Client: My target is the bacterial 3-hydroxyacyl-[acyl-carrier-protein] dehydratase FabZ: MRFILVDRIVSIEPGKQGSFVKNVSQSEDYFTDHFPQSPIMPGVLILESFDQAAQFFVARSHDFACYPELKQILRASFRHYVVPGDQLNIALQFMREDERGTVIKAHAQVDGRTMAEATLLFSLVQDNRDPESKAHCQRLGELYDLLSSDTVGRAWESLAHRF

My starting design is an 86-residue minibinder: GLRTYPYTKNGVPRTVVVDDSGHVRKGLLVVDALNPDPENTEVAMDIEPVRVRVRTDDGLEEVPGRRVTARVTTPDGTYDATIDVP

Structure prediction before any mutation:
């Protein structure tokens, strides 16, 4: 993961819901290119933050025996700009899982105002499919320990500085 | 680095230059390039595996990639965009 768009895992209720935080900072690289005189978090990066949160939510819900791979964005709505200084409160809800895949509903709020929402469809990749899938599940477990409220605070700070 | 990707907008061939250094999954770059101001925007997207032809030192190769097809609705109208990314 080249950059992290989830700063904290606030809570995960396996198979039900998850809550996450992303602090939007002016120093983040994407504001240099989008847009120098009007810094707005790109909508695509809001969707990437939903996908990264879903990595932890889905993997934790399956005890890290699999990870989600995005197949479709069934719908995404962007209602308001996200700017430097905003704190995104990201909520994921499990909707259903069937032969088509796993459906997660996501929304991001700043101060109680919904900025964006999406319904995402994932396929699940089992950790035993190949060595790379196994390593990915292991890496998600390590990041989960660092980003969750159960992780010692200095490990959190160390991770945040590695981008 | 900057990379150039061909795409179509409403069936018309176009080219976009984007930074693919890891800011976004390559399949999502189409939405960002076509809708840099996302307010009041709705998106639907299909991401499917495809083989992409790329030029290498050994000639043309087919490599794994993704086909992203997006339908974007803004206050100004609706458009479709399709891009293949390696």
């Amino acid at each position: 993961m080249r950059f992290i768009l989830v700063d904290r895992i606030v809570s995960i209720e396996p198979g039900k819901q998850g809550s996450f935080v992303k602090n939007v900072s002016q120093s983040e690289d994407y504001f240099t290119d989008h847009f120098p005189q009007s810094p707005i978090m790109p909508g695509v990066l809001i969707l990437e933050s939903f996908d990264q949160a879903a990595q932890f939510f889905v993997a934790r819900s399956h005890d890290f025996a699999c990870y989600p791979e995005l197949k479709q964005i069934l719908r995404a709505s962007f209602r308001h700009y996200v700017v430097p200084g905003d704190q995104l409160n990201i909520a994921l809800q499990f909707m259903r899982e069937d032969e088509r895949g796993t459906v997660i509903k996501a929304h991001a709020q700043v101060d109680g105002r919904t900025m964006a929402e999406a319904t995402l469809l994932f396929s699940l990749v089992q950790d035993n499919r190949d060595p790379e899938s196994k390593a990915h599940c292991q890496r998600l477990g390590e990041l989960y320990d660092l980003l969750s409220s159960d992780t010692v605070g200095r490990a959190w700070e160390s991770l945040a500085h590695r981008f | 680095g900057l990379r150039t990707y061909p795409y179509t907008k409403n069936g018309v061939p176009r080219t976009v230059v984007v930074d693919d250094s890891g800011h976004v999954r390559k399949g999502l770059l189409v939405v960002d390039a076509l809708n840099p101001d996302p307010e009041n925007t709705e998106v639907a997207m299909d991401i499917e595996p495809v083989r992409v032809r790329v030029r290498t030192d050994d000639g043309l190769e087919e490599v794994p990639g993704r086909r992203v097809t997006a339908r974007v609705t803004t206050p100004d109208g609706t458009y479709d965009a399709t891009i293949d990314v390696p």

How does it sit?

Consultant: All structures and binding effects here come from computation, not experiment. The binder's third strand, including N40 to I47, pairs through backbone hydrogen bonds with target K71, I73, A76 and F78. Its first helix rests against target P42 and V44, and the loop between them reaches target F35, H80 and Y81.

Client: Binder E42 forms a salt bridge with target R75 and a hydrogen bond with S77, while binder A44 grazes target I73 and L74. What about E42→D + A44→V?

Consultant: Predicted affinity decreases, and no reliable pose emerges. The shorter aspartate may struggle to reach its partners, but either substitution could be responsible.

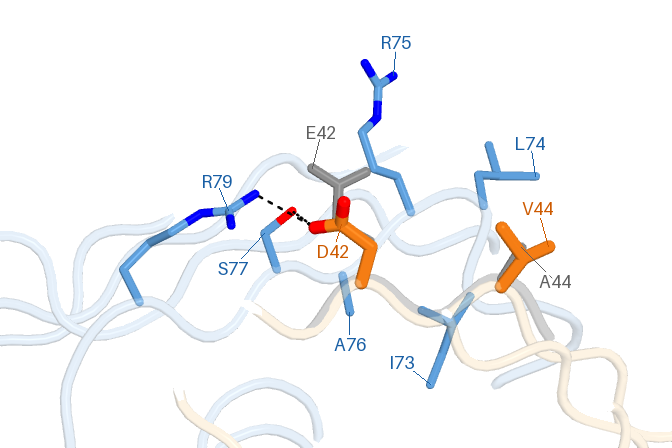
E42→D + A44→V near target I73 to S77, with old side chains gray, new ones orange and target residues blue. The close-ups each come from a single predicted structure, whose polar contacts are dashed; the text counts only contacts that most of the models share.

Client: And L28→Y + M45→Y + D46→T? The old residues touch target V44, I73 and Q72, respectively.

Consultant: This is predicted to weaken binding greatly, leaving the binder's placement uncertain. The tyrosines may fit poorly, or the side-chain hydrogen bond to target Q72 may be missed.

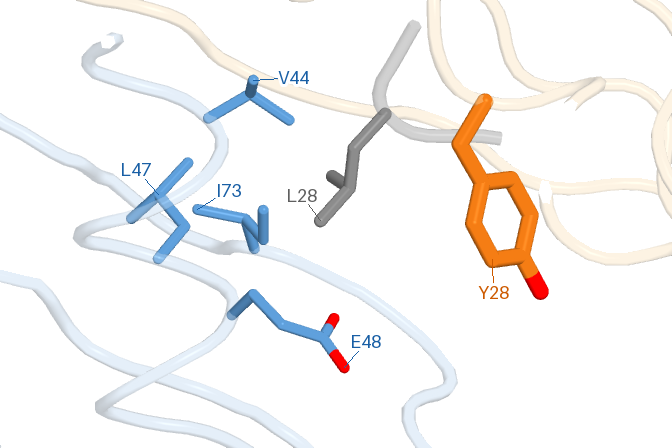
L28→Y overlaid on the reference pose, near target V44, L47, E48 and I73.

Client: Binder P38 lies against target F78, and binder E39 against target H80 and Y81. How does P38→L + E39→R fare?

Consultant: It is predicted to be tolerated, with no real gain, so the reference stays. Leucine still meets target F78 and arginine leans on target R79, suggesting an accommodating loop.

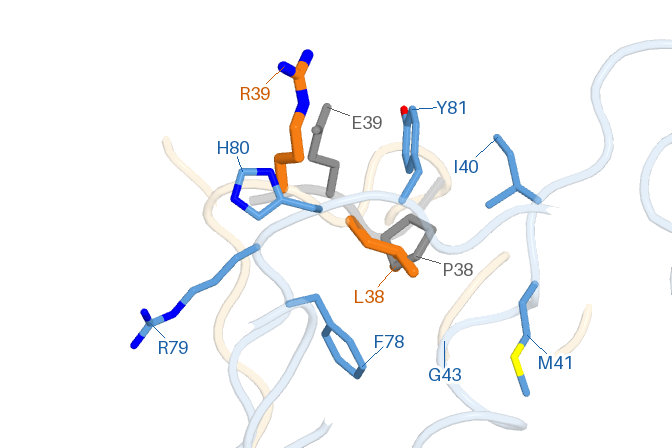
P38→L + E39→R near target F78, R79, H80 and Y81.

Client: What about L28→F + D32→R? Both old residues touch target V44, and D32 also meets target P42.

Consultant: Predicted affinity increases, making this the reference. Binder F28 reaches beyond target V44 to L47, L70 and I73, while binder R32 keeps the aspartate's partners. The ring probably fills this hydrophobic patch better, though arginine may contribute too.

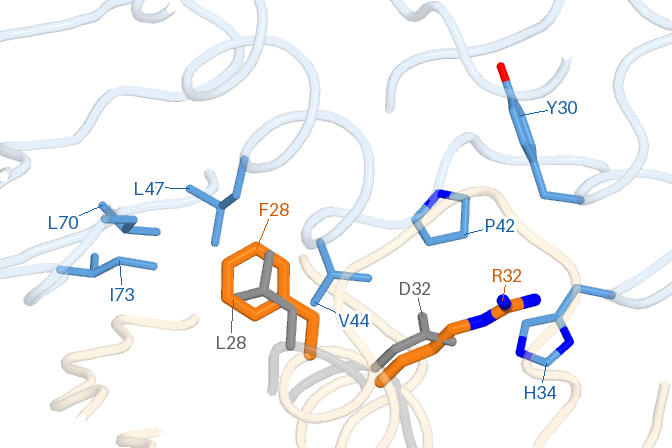
L28→F + D32→R near target P42, V44, L47, L70 and I73.

Client: Binder R25 now contacts target E48 and forms a salt bridge with D51. Binder P36 brushes target F35, and binder E42 brushes target R75 to S77. What does R25→E + P36→E + E42→R do?

Consultant: It is predicted to be severely damaging, with no trustworthy pose. The charge reversals put glutamate near target acids and arginine near target R75, so repulsion is plausible. Losing proline may also loosen the loop.

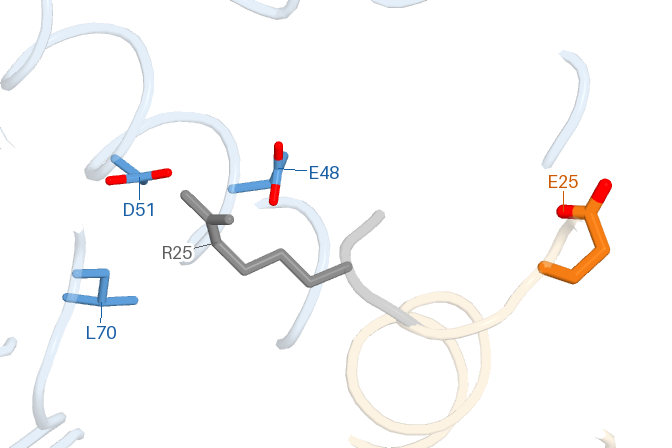
R25→E overlaid on the reference pose, near target E48, D51 and L70.

Client: And F28→V + R32→E + E39→D? Binder F28 covers the hydrophobic patch, R32 touches target P42 and V44, and E39 touches target Y81.

Consultant: That is expected to hurt. The pose shifts, binder V28 and E32 retain only target V44, and binder D39 merely skims the target. Valine is probably too small for the patch, although its effect isn't isolated.

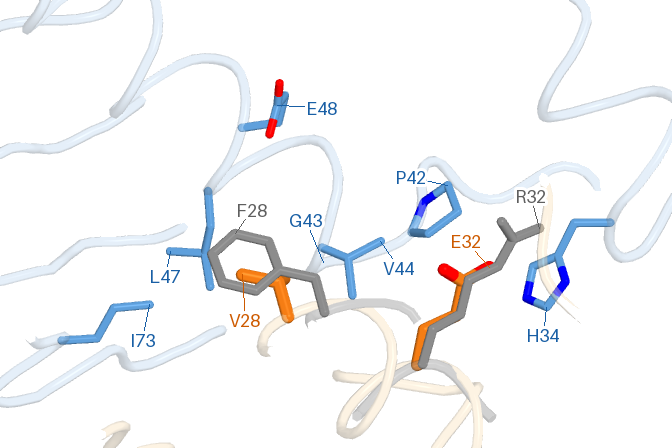
F28→V + R32→E near target P42, V44, L47 and I73.

Client: Binder P38 rests on target I40 and Y81, and binder N40 pairs with target F78. What about P38→V + N40→D?

Consultant: Predicted affinity is essentially unchanged, and the reference stands. Valine hardly reaches target Y81, but binder D37 gains a hydrogen bond to target H34, perhaps compensating. Aspartate keeps the pairing, which uses the backbone.

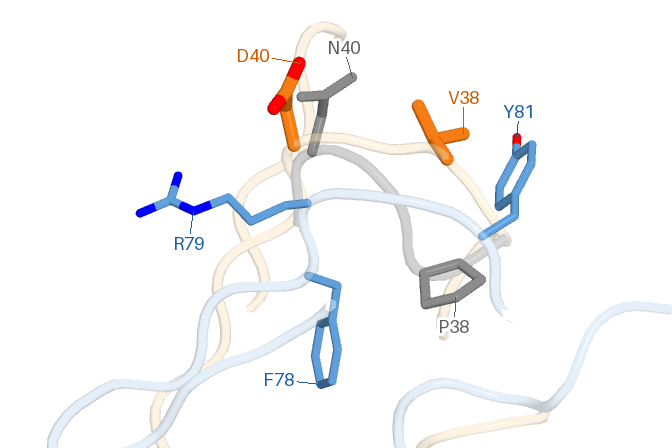
P38→V + N40→D near target F78, R79 and Y81, with the reference binder overlaid on the variant's pose.

Client: How about D19→I + R32→W? Binder D19 has no lasting target contact, while R32 lies against target P42 and V44.

Consultant: This is predicted to destabilize the complex sharply, and no dependable pose remains. A rigid indole may crowd a site that accepts flexible arginine, or isoleucine may disturb the binder's own fold.

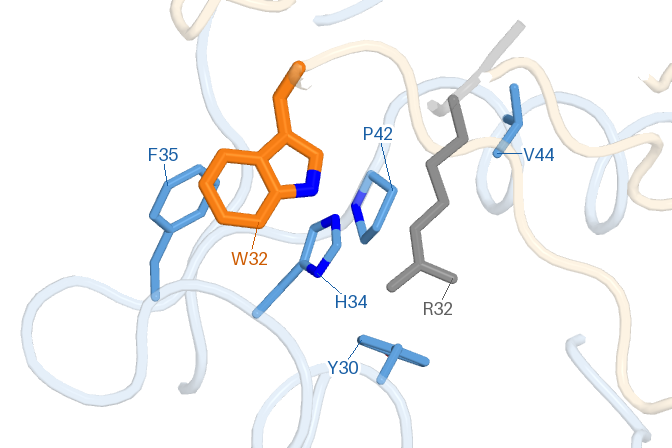
R32→W overlaid on the reference pose, near target H34, P42 and V44.

Client: Binder E39 touches target Y81, while binder V43 pairs with target A76 and contacts F78. What happens with E39→L + V43→I?

Consultant: The pair is predicted to strengthen binding and becomes the reference. Leucine spreads across target R79, H80 and Y81, isoleucine keeps valine's contacts, and binder P36 gains a backbone hydrogen bond to target H34. Extra nonpolar surface at either position could explain it.

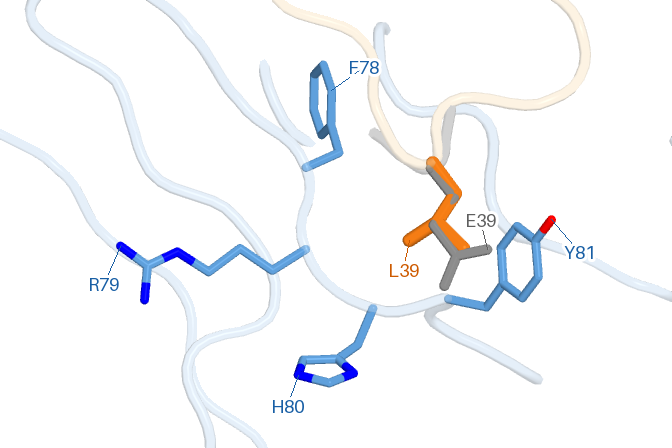
E39→L near target F78, R79, H80 and Y81.

Client: And F28→Y + L39→Y? Binder F28 touches target V44, L47 and I73, and L39 touches target R79 to Y81.

Consultant: Here predicted affinity decreases. Binder Y39 keeps leucine's partners, but Y28 leaves the patch for target Y30 and a hydrogen bond to target D33. Binder R32 also loses target P42 and V44. The hydroxyl at position 28 probably suits the nonpolar patch poorly.

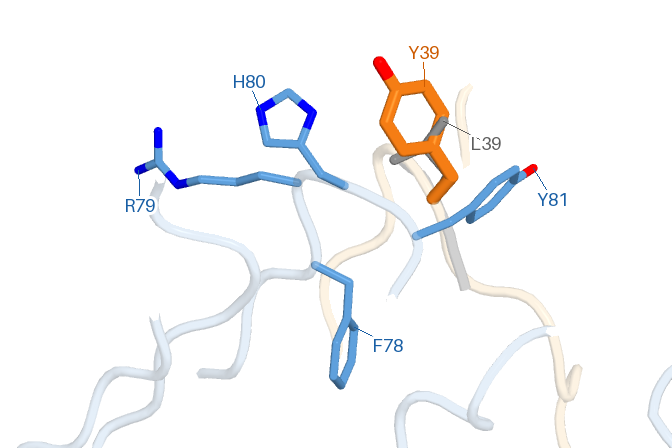
L39→Y near target F78, R79, H80 and Y81.

Client: What about A44→D + I47→Y? Binder A44 skims target I73 and L74, while binder I47 contacts target L70 and pairs with K71.

Consultant: It is expected to hurt badly, and the pose becomes uncertain. Aspartate is a poor strand former and tyrosine is bulky, so either might upset the pairing.

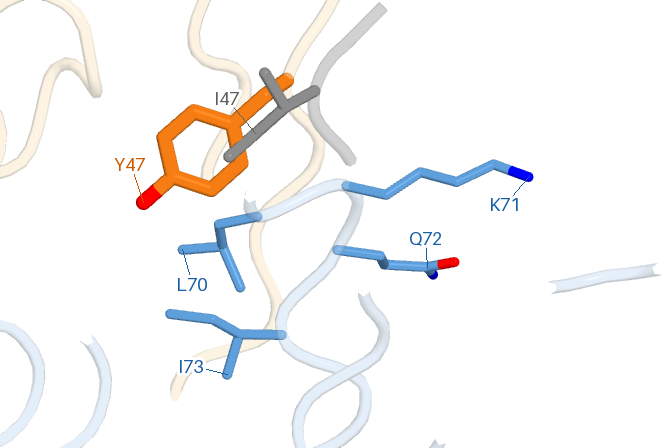
I47→Y near target L70, K71, Q72 and I73.

Client: Binder V24 touches target L45, binder V31 touches target V44, and binder D57 has no regular target contact. How does V24→L + V31→I + D57→E fare?

Consultant: It is predicted to be advantageous and becomes the reference. Binder L24 adds target E48, I31 stays on target V44, and E57 remains uninvolved. Slightly larger aliphatic side chains may fit the target helix more snugly, though the credit can't be divided.

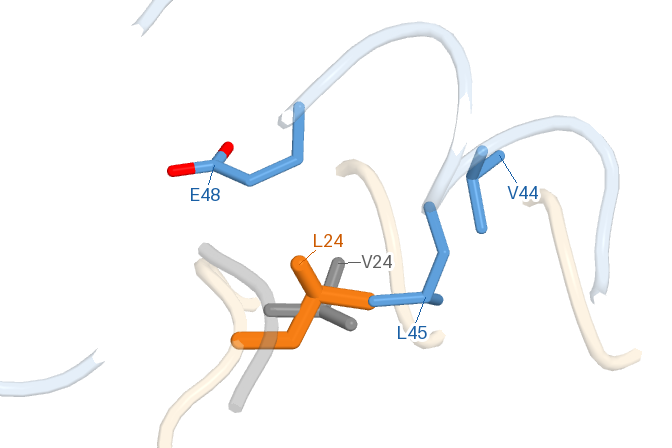
V24→L near target V44, L45 and E48.

Client: And F28→W + A44→I? Binder F28 meets target V44, L47, E48 and I73, while A44 only brushes target I73 and L74.

Consultant: The variant is predicted to weaken binding. Yet tryptophan adds target L70 and a hydrogen bond to target E48, while isoleucine stays peripheral. The contacts don't explain the decline, and either substitution may cause it.

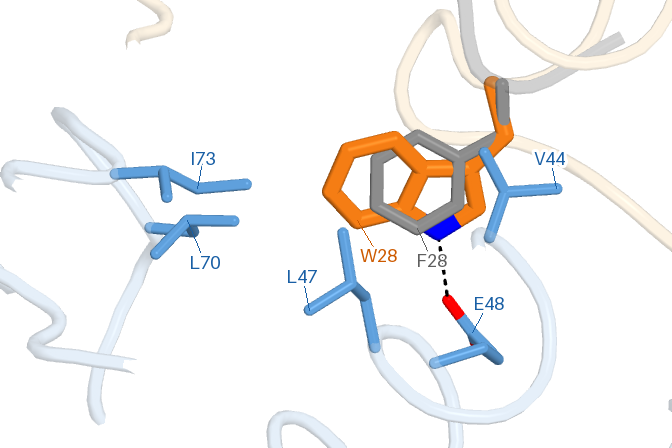
F28→W near target V44, L47, E48, L70 and I73.

Client: What about L34→I + N35→A? Neither binder residue consistently touches the target.

Consultant: Predicted affinity decreases. The new residues don't engage the target either, so contacts offer no explanation. The end of the binder's helix may depend on the original pair for its shape.

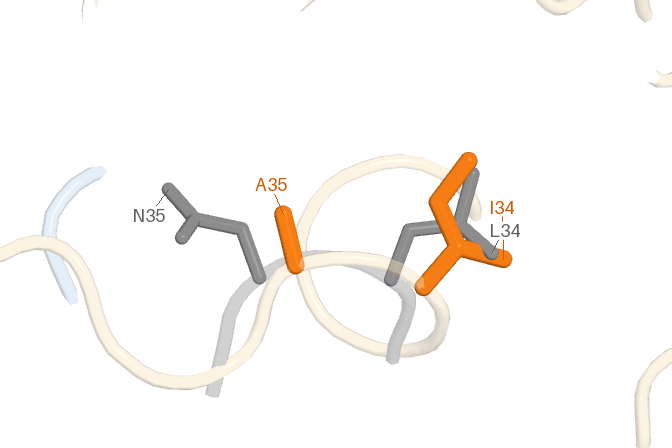
L34→I + N35→A, with no target residue close enough to be drawn.

Client: Binder G27 has no stable target contact, and binder A44 grazes target I73 and L74. What does G27→A + A44→E do?

Consultant: It is predicted to destabilize the complex substantially. Binder A27 meets target L45 and E44 stays peripheral, while binder F28 loses target L47 and I73. The added methyl may wedge the helix away, though glutamate could share the blame.

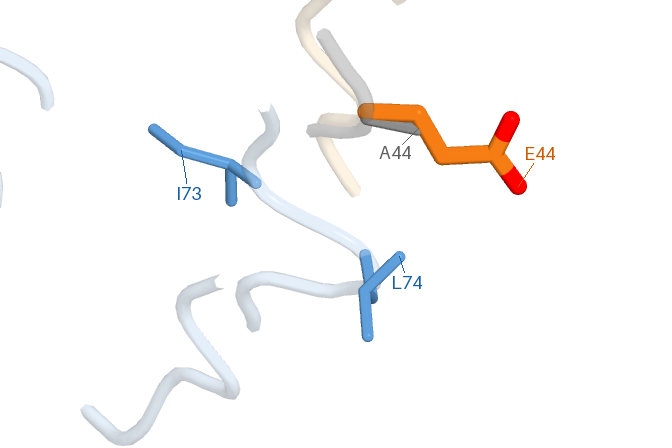
A44→E near target I73 and L74.

Client: Which design comes out best?

Consultant: The one carrying V24→L + L28→F + V31→I + D32→R + E39→L + V43→I + D57→E. Its modelled interface is confident, and it is predicted to bind far better than the start: GLRTYPYTKNGVPRTVVVDDSGHLRKGFLVIRALNPDPLNTEIAMDIEPVRVRVRTEDGLEEVPGRRVTARVTTPDGTYDATIDVP

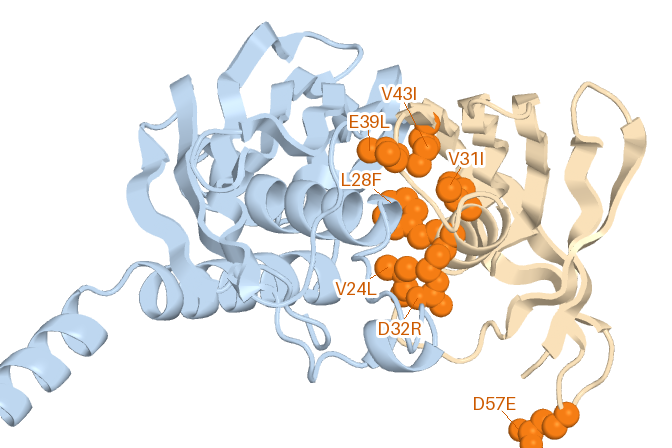
The final complex, with the target pale blue, the binder pale orange and side chains differing from the start as orange spheres.

Client: So what does this target want?

Consultant: The predictions favor a strand paired along target K71 to F78, with isoleucines at binder 43 and 47, beside a helix covering target V44, L47 and I73. Phenylalanine at binder 28 suits that patch, supported by aliphatic residues at 24 and 31 and arginine at 32. They also favor leucine at binder 39 against target R79 to Y81, R25 facing target E48 and D51, and E42 facing target R75. Binder positions 38 and 40 appear more forgiving.

They disfavor variants that reverse those charges, put valine, tyrosine or tryptophan at binder 28, put tryptophan at 32 or tyrosine at 47, enlarge G27 or A44, or alter L34 and N35. Since substitutions always come in groups, each single-position preference remains an inference.